# A nanobody on a universal stress protein: the interface, change by change

The target is a universal stress protein from Nitrospirota; the sequence shown may be one domain of it. The binder is a nanobody of 126 residues. Both chains are numbered sequentially from their first residue, so the nanobody numbers follow no antibody scheme.

Target sequence: MKINTILVPTDFSELSNEAVDYAFSMAKRIGAKMVFMHTLEWPDHPDEMTPMADEGYAFMKDRGNAMLHDLVEQAEKEGLEASALLADGVPFVEIIQGARKHNADLIIMGTHGRTGFSHVMMGSQAEKVVRQAPCPVLTIKSPQHVFTPA

Starting nanobody: QVQLQESGGGLVQAGGSLRLSCAASERNFKYLTLGWFRQGPGKEREFAAAIGPSADKTYYADSVKGRFTISRDNDKNTVYLQMNSLKPDDTAVYYCAASEEIGLPDVDEPEDYDYWGQGTQVTVSS

Here is the predicted structure of the unmutated complex.
Amino acid sequence: MKINTILVPTDFSELSNEAVDYAFSMAKRIGAKMVFMHTLEWPDHPDEMTPMADEGYAFMKDRGNAMLHDLVEQAEKEGLEASALLADGVPFVEIIQGARKHNADLIIMGTHGRTGFSHVMMGSQAEKVVRQAPCPVLTIKSPQHVFTPA
Amino acid sequence: QVQLQESGGGLVQAGGSLRLSCAASERNFKYLTLGWFRQGPGKEREFAAAIGPSADKTYYADSVKGRFTISRDNDKNTVYLQMNSLKPDDTAVYYCAASEEIGLPDVDEPEDYDYWGQGTQVTVSS
């Protein structure tokens, strides 16, 4: 199986950063390009936003874009092809749509996001991606986020 | 929502020059990929030039390479297309386009751009 495109969802947490590091290593080894992705979970639906909510949304969007831009620059400095996109909505939905849009051959992601509980085996968003993704999913577990059976 | 407005089109003699401008209504302008596309009489819309968030990342169709220069001014939220050595074949409506995808996408594919201007006519007479 040839892996040309790796989708790398990130919420910039410690665990997602470990998934990003793994994706960099794999992309270097196999010559794949990477697509980094972050999903904004803005509380209010953008259909009817107030001016103040528009200001907050723009600020969060700028922050997300800045962090994604840094990842793309890092990849380019290491001789890797990369792009990034910022989506808003439900993370697993946007990840699956992003994988389809970019014809991703592999998704590399953390088992938990910023709000995930470390004592559960896999966060709810990661579980849904694994179940519904159009391609294989490689999940990365941090030594600091160990499973502890209830 | 990104709104784009082109200006600078017009009539010019072959061998002449024009500079197109496209102003964007977007606070995150510096992260946009910006492109210029053109549609000549009886032709499909085709890629002319694009510029990424880094000003060093410029892309040109073979037909304009060496003659056109794309640039951006993030302080003015504006992208420019400097067109030199114009030929009658450059006659087209020129459209400004923007994508929120950062990096090195397929910059020459119109379907990868989500926001479009209304276009500005460039006519090159012989």
């Amino acid at each position: 199986m040839k892996i040309n495109t790796i989708l790398v969802p990130t919420d910039f947490s410690e665990l997602s950063n470990e998934a990003v590091d793994y994706a960099f290593s794999m992309a270097k080894r196999i010559g794949a390009k990477m697509v980094f992705m972050h999903t904004l979970e803005w509380p209010d639906h953008p259909d009817e936003m107030t001016p103040m909510a528009d200001e907050g949304y723009a600020f969060m969007k700028d922050r997300g874009n800045a962090m994604l831009h840094d990842l793309v620059e890092q990849a380019e400095k290491e001789g890797l092809e990369a792009s990034a996109l910022l989506a808003d909505g439900v993370p697993f939905v946007e990840i699956i749509q992003g994988a389809r849009k970019h014809n991703a051959d592999l998704i590399i992601m953390g088992t938990h996001g910023r709000t995930g509980f470390s004592h559960v085996m896999m966060g709810s968003q990661a579980e849904k991606v694994v179940r519904q993704a159009p391609c294989p999913v490689l999940t990365i577990k941090s030594p600091q986020h160990v499973f502890t059976p209830a | 929502q990104v709104q784009l407005q082109e200006s600078g089109g017009g009539l010019v003699q072959a061998g002449g020059s024009l500079r197109l401008s496209c102003a964007a209504s977007e606070r995150n302008f510096k992260y946009l990929t910006l492109g210029w596309f053109r549609q000549g009489p009886g032709k499909e819309r085709e890629f002319a030039a694009a510029i990424g968030p880094s000003a060093d990342k410029t892309y040109y169709a073979d037909s304009v390479k060496g003659r056109f220069t794309i640039s951006r001014d993030n302080d003015k939220n504006t992208v420019y297309l400097q067109m030199n050595s114009l030929k009658p074949d450059d006659t087209a409506v020129y459209y400004c386009a923007a994508s929120e995808e950062i990096g090195l996408p397929d910059v020459d594919e119109p379907e990868d751009y989500d926001y479009w201007g209304q276009g500005t006519q460039v006519t090159v007479s012989s």

Structures and outcomes alike are computed, not measured: each binding change reflects how a structure prediction model rates that variant's interface.

The modelled site on the target is a helical face running from E55 to E76, beside a strand containing S83 and A84, with H102 on a neighboring helix. It mixes acids (E55, D62, E76), a base (K61), polar N65 and H69, and nonpolar A66, L68, V72 and A84.

In the starting nanobody, CDR1 supplies R27, which forms a salt bridge with target E55; N28, which lies on K61 and D62 and hydrogen-bonds to the backbone of D62; and Y31, which rests on N65, A66 and H69. In CDR2, K57 pairs with E76. In CDR3, E100 pairs with K61, E101 hydrogen-bonds to S83 and touches H102, and I102 fills a largely nonpolar patch while its backbone bonds with that of A84.

Each design below changes the best design so far, called the parent.

## N28D

For the N28D variant, binding to the target probably persists unchanged, and the parent stays. In CDR1, N28 touches K61 and D62 and hydrogen-bonds to the backbone of D62. D28 keeps only K61 and brings a negative charge close to acidic D62. Attraction to basic K61 may offset that repulsion.

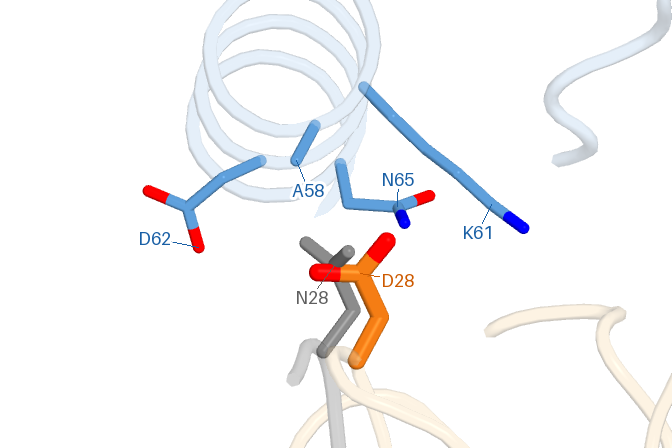
Binder change N28D near target residues A58, K61, D62 and N65, with the old side chain gray, the new one orange and the target's residues blue. In every panel, a dashed line is a polar contact in that particular model; the description keeps to bonds found in a majority of the models.

## Y31L/K57Y/G103N

The predicted outcome for Y31L/K57Y/G103N is a large loss of affinity, so the parent is kept. The parent's Y31 lies on N65, A66 and H69, K57 pairs with E76, and G103 makes only slight contact with V72, A82 and S83. The model finds no reliable placement for the triple variant. Losing an aromatic ring and a positive charge together is a plausible cause, but the three changes cannot be separated.

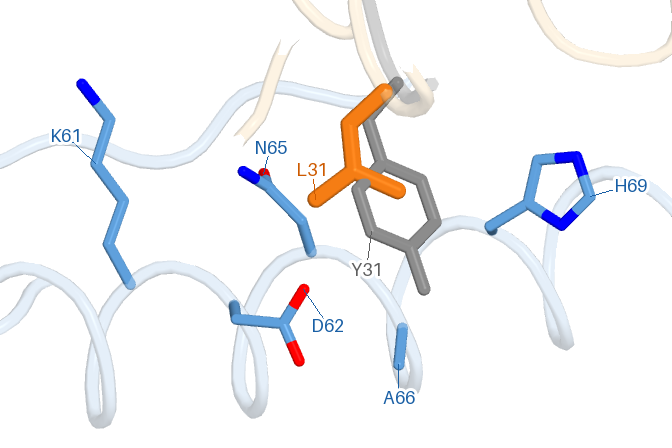
Binder change Y31L, laid onto the earlier design's pose, near target residues K61, D62, N65, A66 and H69.

## Y31Q

Within the binder, the Y31Q change sharply decreases its predicted affinity for the target; the parent stands. This is a single change, so the loss belongs to position 31. Glutamine is polar but has no ring to cover N65, A66 and H69 as tyrosine does, which probably matters here. The variant has no dependable pose, so its own contacts cannot be read.

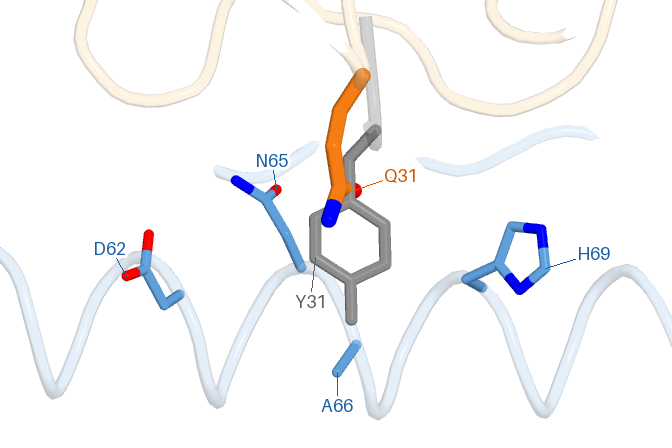
Binder change Y31Q near target residues D62, N65, A66 and H69.

## N28M

For the N28M variant, binding to the target probably deteriorates, and the parent is retained. M28 still covers K61 and D62, but the hydrogen bond to the backbone of D62 disappears, as does the neighboring salt bridge from R27 to E55. Methionine's side chain cannot replace asparagine's polar bonding, a likely handicap between two charged residues.

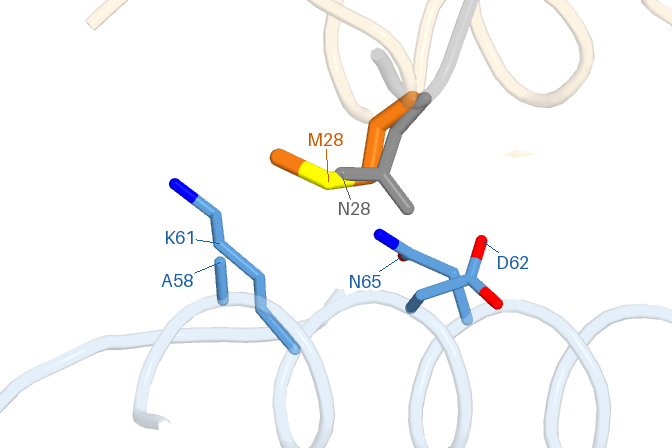
Binder change N28M near target residues A58, K61, D62 and N65.

## P53T

The predicted outcome for P53T is a gain of affinity, and this design becomes the parent. In CDR2, P53 makes only a faint contact with H69. T53 both rests on H69 and hydrogen-bonds to it. Threonine has a hydroxyl group where proline's side chain has no polar group, which probably explains the gain.

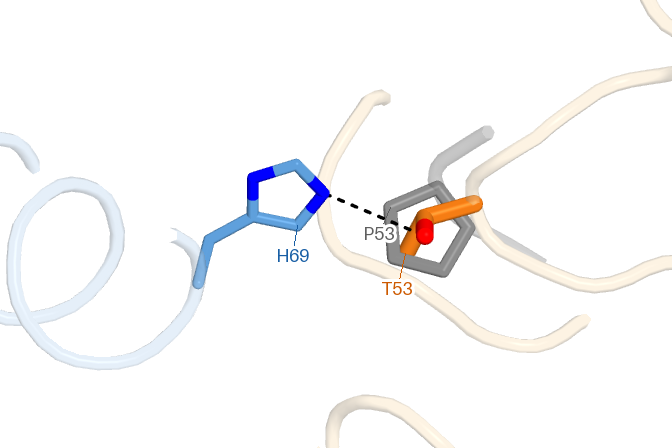
Binder change P53T near target residue H69.

## N28D/K30S/L104M

Within the binder, the N28D/K30S/L104M change decreases its predicted affinity for the target, so the P53T parent remains. D28 loses its packing on K61 and sits close to like-charged D62. S30 gives up K30's faint contact with D62, while M104 only grazes S83. The salt bridge between R27 and E55 is also lost. Less favorable charge pairing in CDR1 may contribute, though no single change can be blamed.

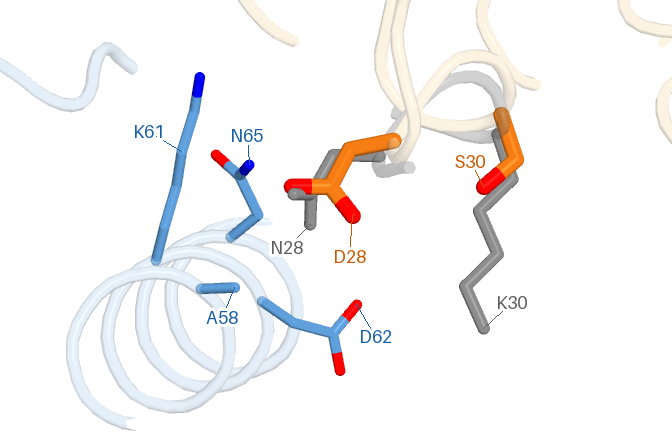
Binder changes N28D and K30S near target residues A58, K61, D62 and N65.

## N28Q/Y31T/P105K

For the N28Q/Y31T/P105K variant, binding to the target probably deteriorates severely; the parent is unchanged. Q28 touches D62 but not K61, and T31 reaches H69 but leaves N65 and A66. In CDR3, K105 gains a salt bridge with E76 and packs against E81. Salt bridges from E26 to K61 and from R27 to E55 vanish. The small T31 probably covers too little of the surface beneath Y31, but the changes are not isolated.

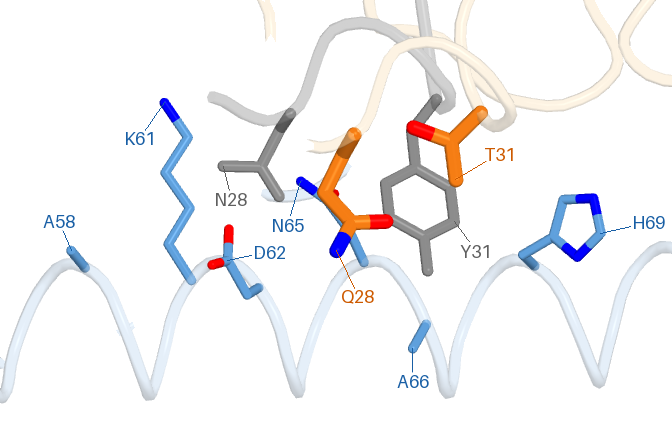
Binder changes N28Q and Y31T near target residues A58, K61, D62, N65, A66 and H69.

## G103N

The predicted outcome for G103N is a gain of affinity, and the design becomes the new parent, now carrying P53T and G103N. G103 in CDR3 only brushes A82 and S83. N103 packs against V72 and hydrogen-bonds to E76. K57 also gains packing on E76, and E101 a salt bridge with K101, while E26 loses its bridge to K61. Giving glycine's position a polar side chain likely helps beside acidic E76.

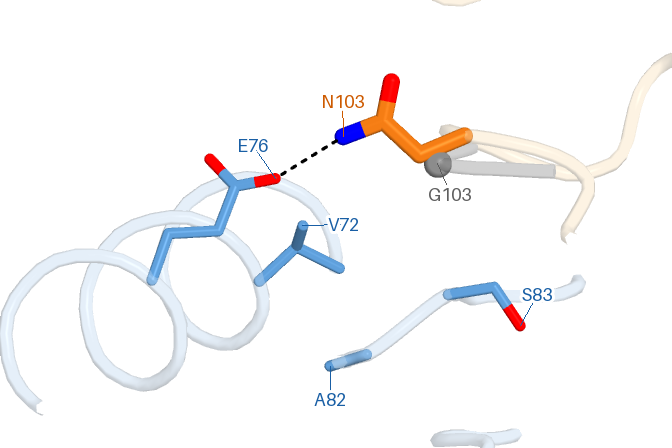
Binder change G103N near target residues V72, E76, A82 and S83.

## D112W

Within the binder, the D112W change is predicted not to alter its affinity for the target, and the parent stays. D112, late in CDR3, has no steady target contact; W112 lies against K101 and H102. Meanwhile K57 loses its packing on E76 and E101 its salt bridge with K101. The new aromatic contact and these losses may cancel.

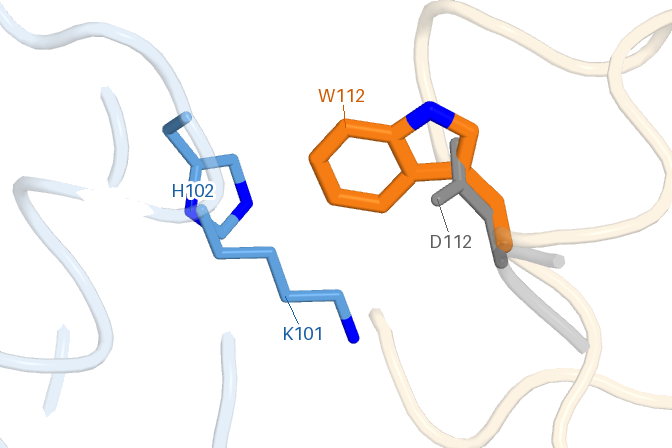
Binder change D112W near target residues K101 and H102.

## N103A

For the N103A variant, binding to the target probably deteriorates, and N103 is kept. A103 makes only slight contact with V72, E76, A82 and S83. The hydrogen bond to E76 is gone, along with K57's packing on E76 and E101's bridge to K101. Alanine's side chain has no polar group to answer E76, a likely reason for the loss.

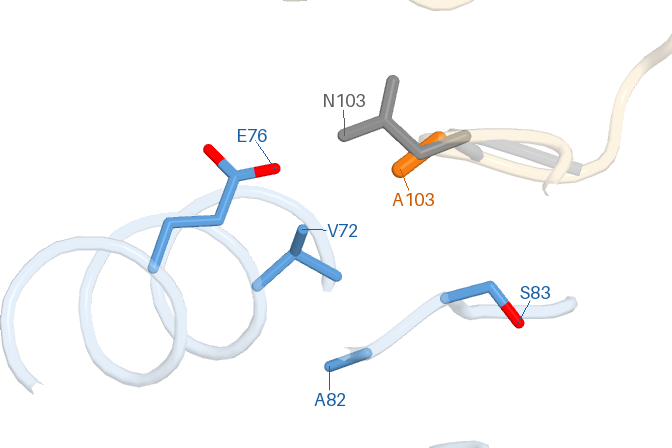
Binder change N103A near target residues V72, E76, A82 and S83.

## T53Q/D106N/V107I

The predicted outcome for T53Q/D106N/V107I is a loss of affinity; the parent holds. Q53 still touches H69 but no longer hydrogen-bonds to it. Positions 106 and 107 have no steady target contact before or after, and N103 gains packing on S83. The missing bond at H69 is the clearest visible cost, though the combination leaves its weight uncertain.

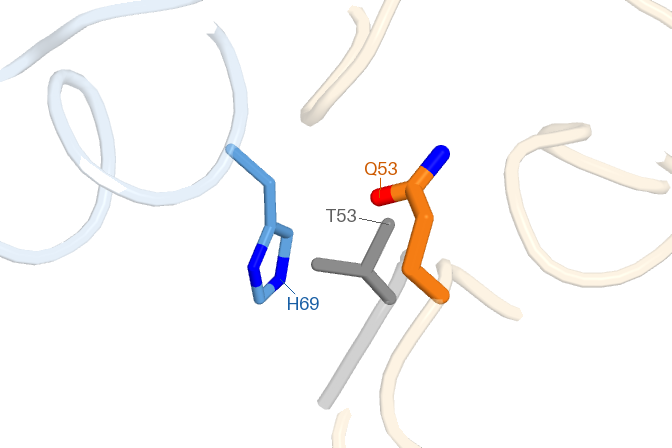
Binder change T53Q near target residue H69.

## E26D

Within the binder, the E26D change is predicted to leave its affinity for the target unaltered, and the parent remains. E26, in CDR1, only just reaches K61, and the shorter D26 has no steady contact. With so slight a contact at stake, there is probably little to lose.

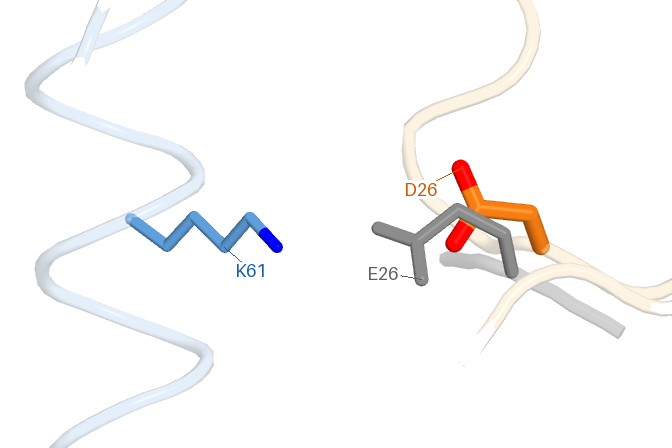
Binder change E26D near target residue K61.

## E100Q/P105M/D112W

For the E100Q/P105M/D112W variant, binding to the target probably improves, and all three changes enter the parent. Q100 loses the salt bridge with K61, keeping faint contact with K61 and A84. M105 packs on K33, A82 and S83, where P105 made only slight contact. W112 covers K101 and H102, while E101 loses its bridge to K101. Added nonpolar and aromatic contact may outweigh the lost charge pairs, but the credit cannot be divided.

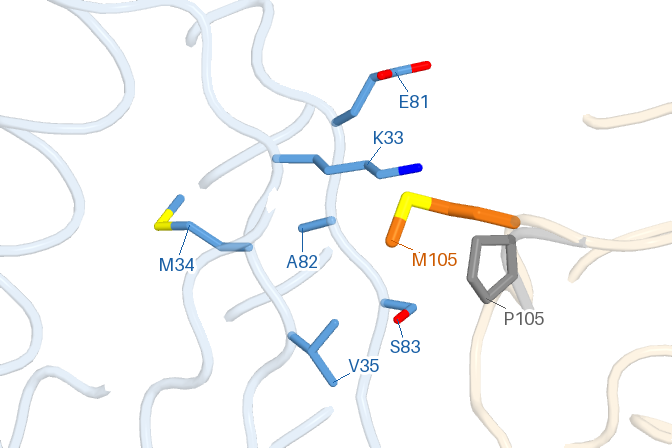
Binder change P105M near target residues K33, M34, V35, E81, A82 and S83.

## K57H/I102L/W112Q

The predicted outcome for K57H/I102L/W112Q is a large loss of affinity, leaving the parent in place. There, K57 pairs with E76, I102 packs on N65, L68, H69 and A84, and W112 covers K101 and H102. The variant's pose is too uncertain to show what replaces these contacts. Weaker charge at 57 and the lost ring at 112 are possible causes; the effect of I102L alone is unknown.

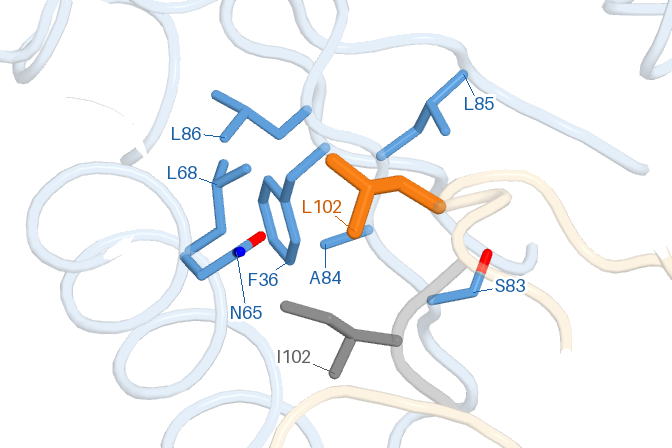
Binder change I102L, laid onto the earlier design's pose, near target residues F36, N65, L68, S83, A84, L85 and L86.

## M105K

Within the binder, the M105K change decreases its predicted affinity for the target, so M105 stays. K105 forms a salt bridge with E76 and packs on E81, but leaves K33, A82 and S83. N103 gains a hydrogen bond to the backbone of A82, while K57 loses its packing on E76. Methionine's nonpolar contact seems worth more here than another positive charge.

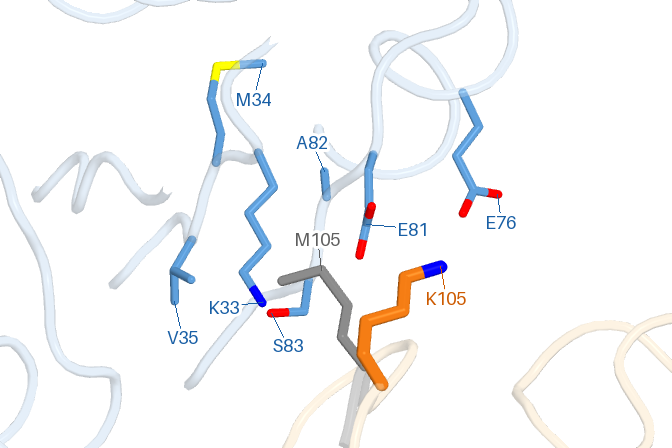
Binder change M105K near target residues K33, M34, V35, E76, E81, A82 and S83.

## R27K/N28Y/T53D

For the R27K/N28Y/T53D variant, binding to the target probably deteriorates, and the parent is kept. K27 loses the salt bridge with E55 and only grazes A58. Y28 packs on A58, K61 and D62 and hydrogen-bonds to the backbone of A58, while D53 keeps both contacts with H69. N103 gains a bond to the backbone of A82, and K57 loses packing on E76. The lost charge pair at E55 may weigh most, but the contacts do not settle it.

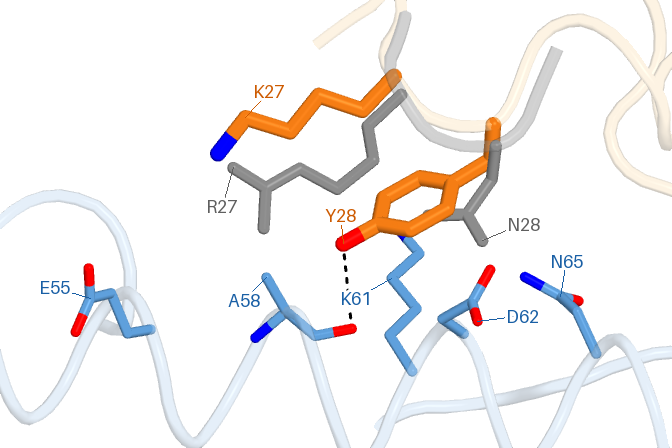
Binder changes N28Y and R27K near target residues E55, A58, K61, D62 and N65.

## T53R/E101D/N103Y

The predicted outcome for T53R/E101D/N103Y is a large loss of affinity, and the parent stands. It has T53 on H69, E101 bonded to S83 and H102, and N103 bonded to E76. No trustworthy arrangement emerges for the variant. Three contact positions change at once, so the cause stays open.

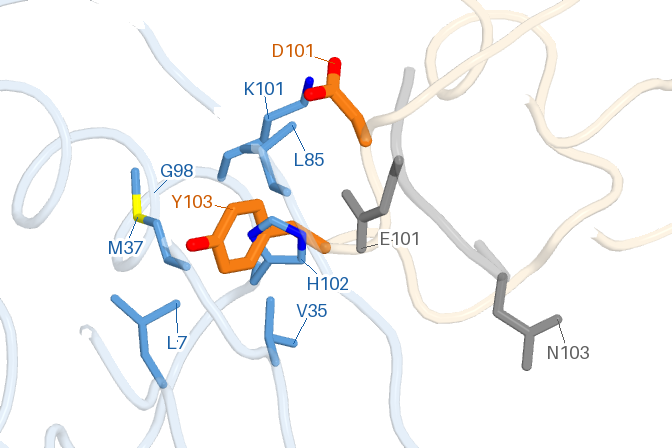
Binder changes E101D and N103Y, laid onto the earlier design's pose, near target residues L7, V35, M37, L85, G98, K101 and H102.

## E101S

Within the binder, the E101S change greatly decreases its predicted affinity for the target, and E101 is retained. E101 hydrogen-bonds to S83 and H102 and packs on both. Serine is shorter and uncharged, so it probably cannot serve both residues. The variant's pose is unclear, but as a single change it ties the loss to position 101.

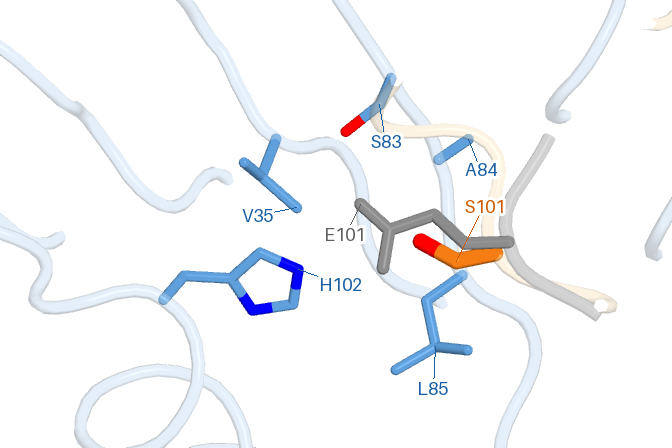
Binder change E101S, laid onto the earlier design's pose, near target residues V35, S83, A84, L85 and H102.

## The final design

The best design is the last parent, carrying P53T, E100Q, G103N, P105M and D112W. Its predicted binding is far better than the starting nanobody's, and its modelled interface is confident.

Final nanobody: QVQLQESGGGLVQAGGSLRLSCAASERNFKYLTLGWFRQGPGKEREFAAAIGTSADKTYYADSVKGRFTISRDNDKNTVYLQMNSLKPDDTAVYYCAASQEINLMDVDEPEWYDYWGQGTQVTVSS

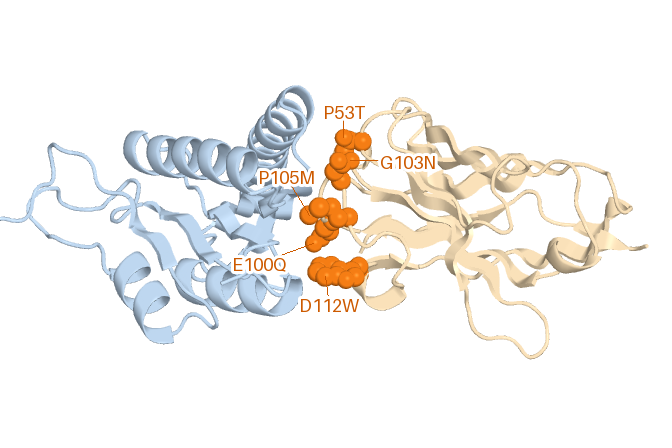
The whole final complex, with the target pale blue, the binder pale orange and the side chains that differ from the start shown as orange spheres.

## What this target wants from a binder

The predictions favor a tyrosine at binder position 31, over N65, A66 and H69: glutamine alone is costly, and leucine and threonine fail in combinations. They equally favor glutamate at 101, facing S83 and H102, where serine alone brings a large loss.

Around these anchors, small polar side chains do well. Threonine at 53 suits H69, and asparagine at 103 suits E76 and V72, better than glycine or alanine. At 105, methionine is favored over lysine, even though lysine gains a salt bridge. Asparagine at 28 is a sound choice between K61 and D62; aspartate matches it in one background, while methionine is worse.

Other positions are less certain. R27 opposite E55, K57 opposite E76 and I102 over the nonpolar patch all look valuable, but their replacements are tested only in combinations. Tryptophan at 112 is neutral alone in an earlier parent and part of a later gain. The salt bridge from E100 to K61 seems dispensable in that same combination, and shortening E26 costs nothing noticeable.

What to avoid, then, is removing the ring at 31 or the acid at 101, placing more negative charge near D62 without a compensating contact, and assuming that a new salt bridge repays lost packing.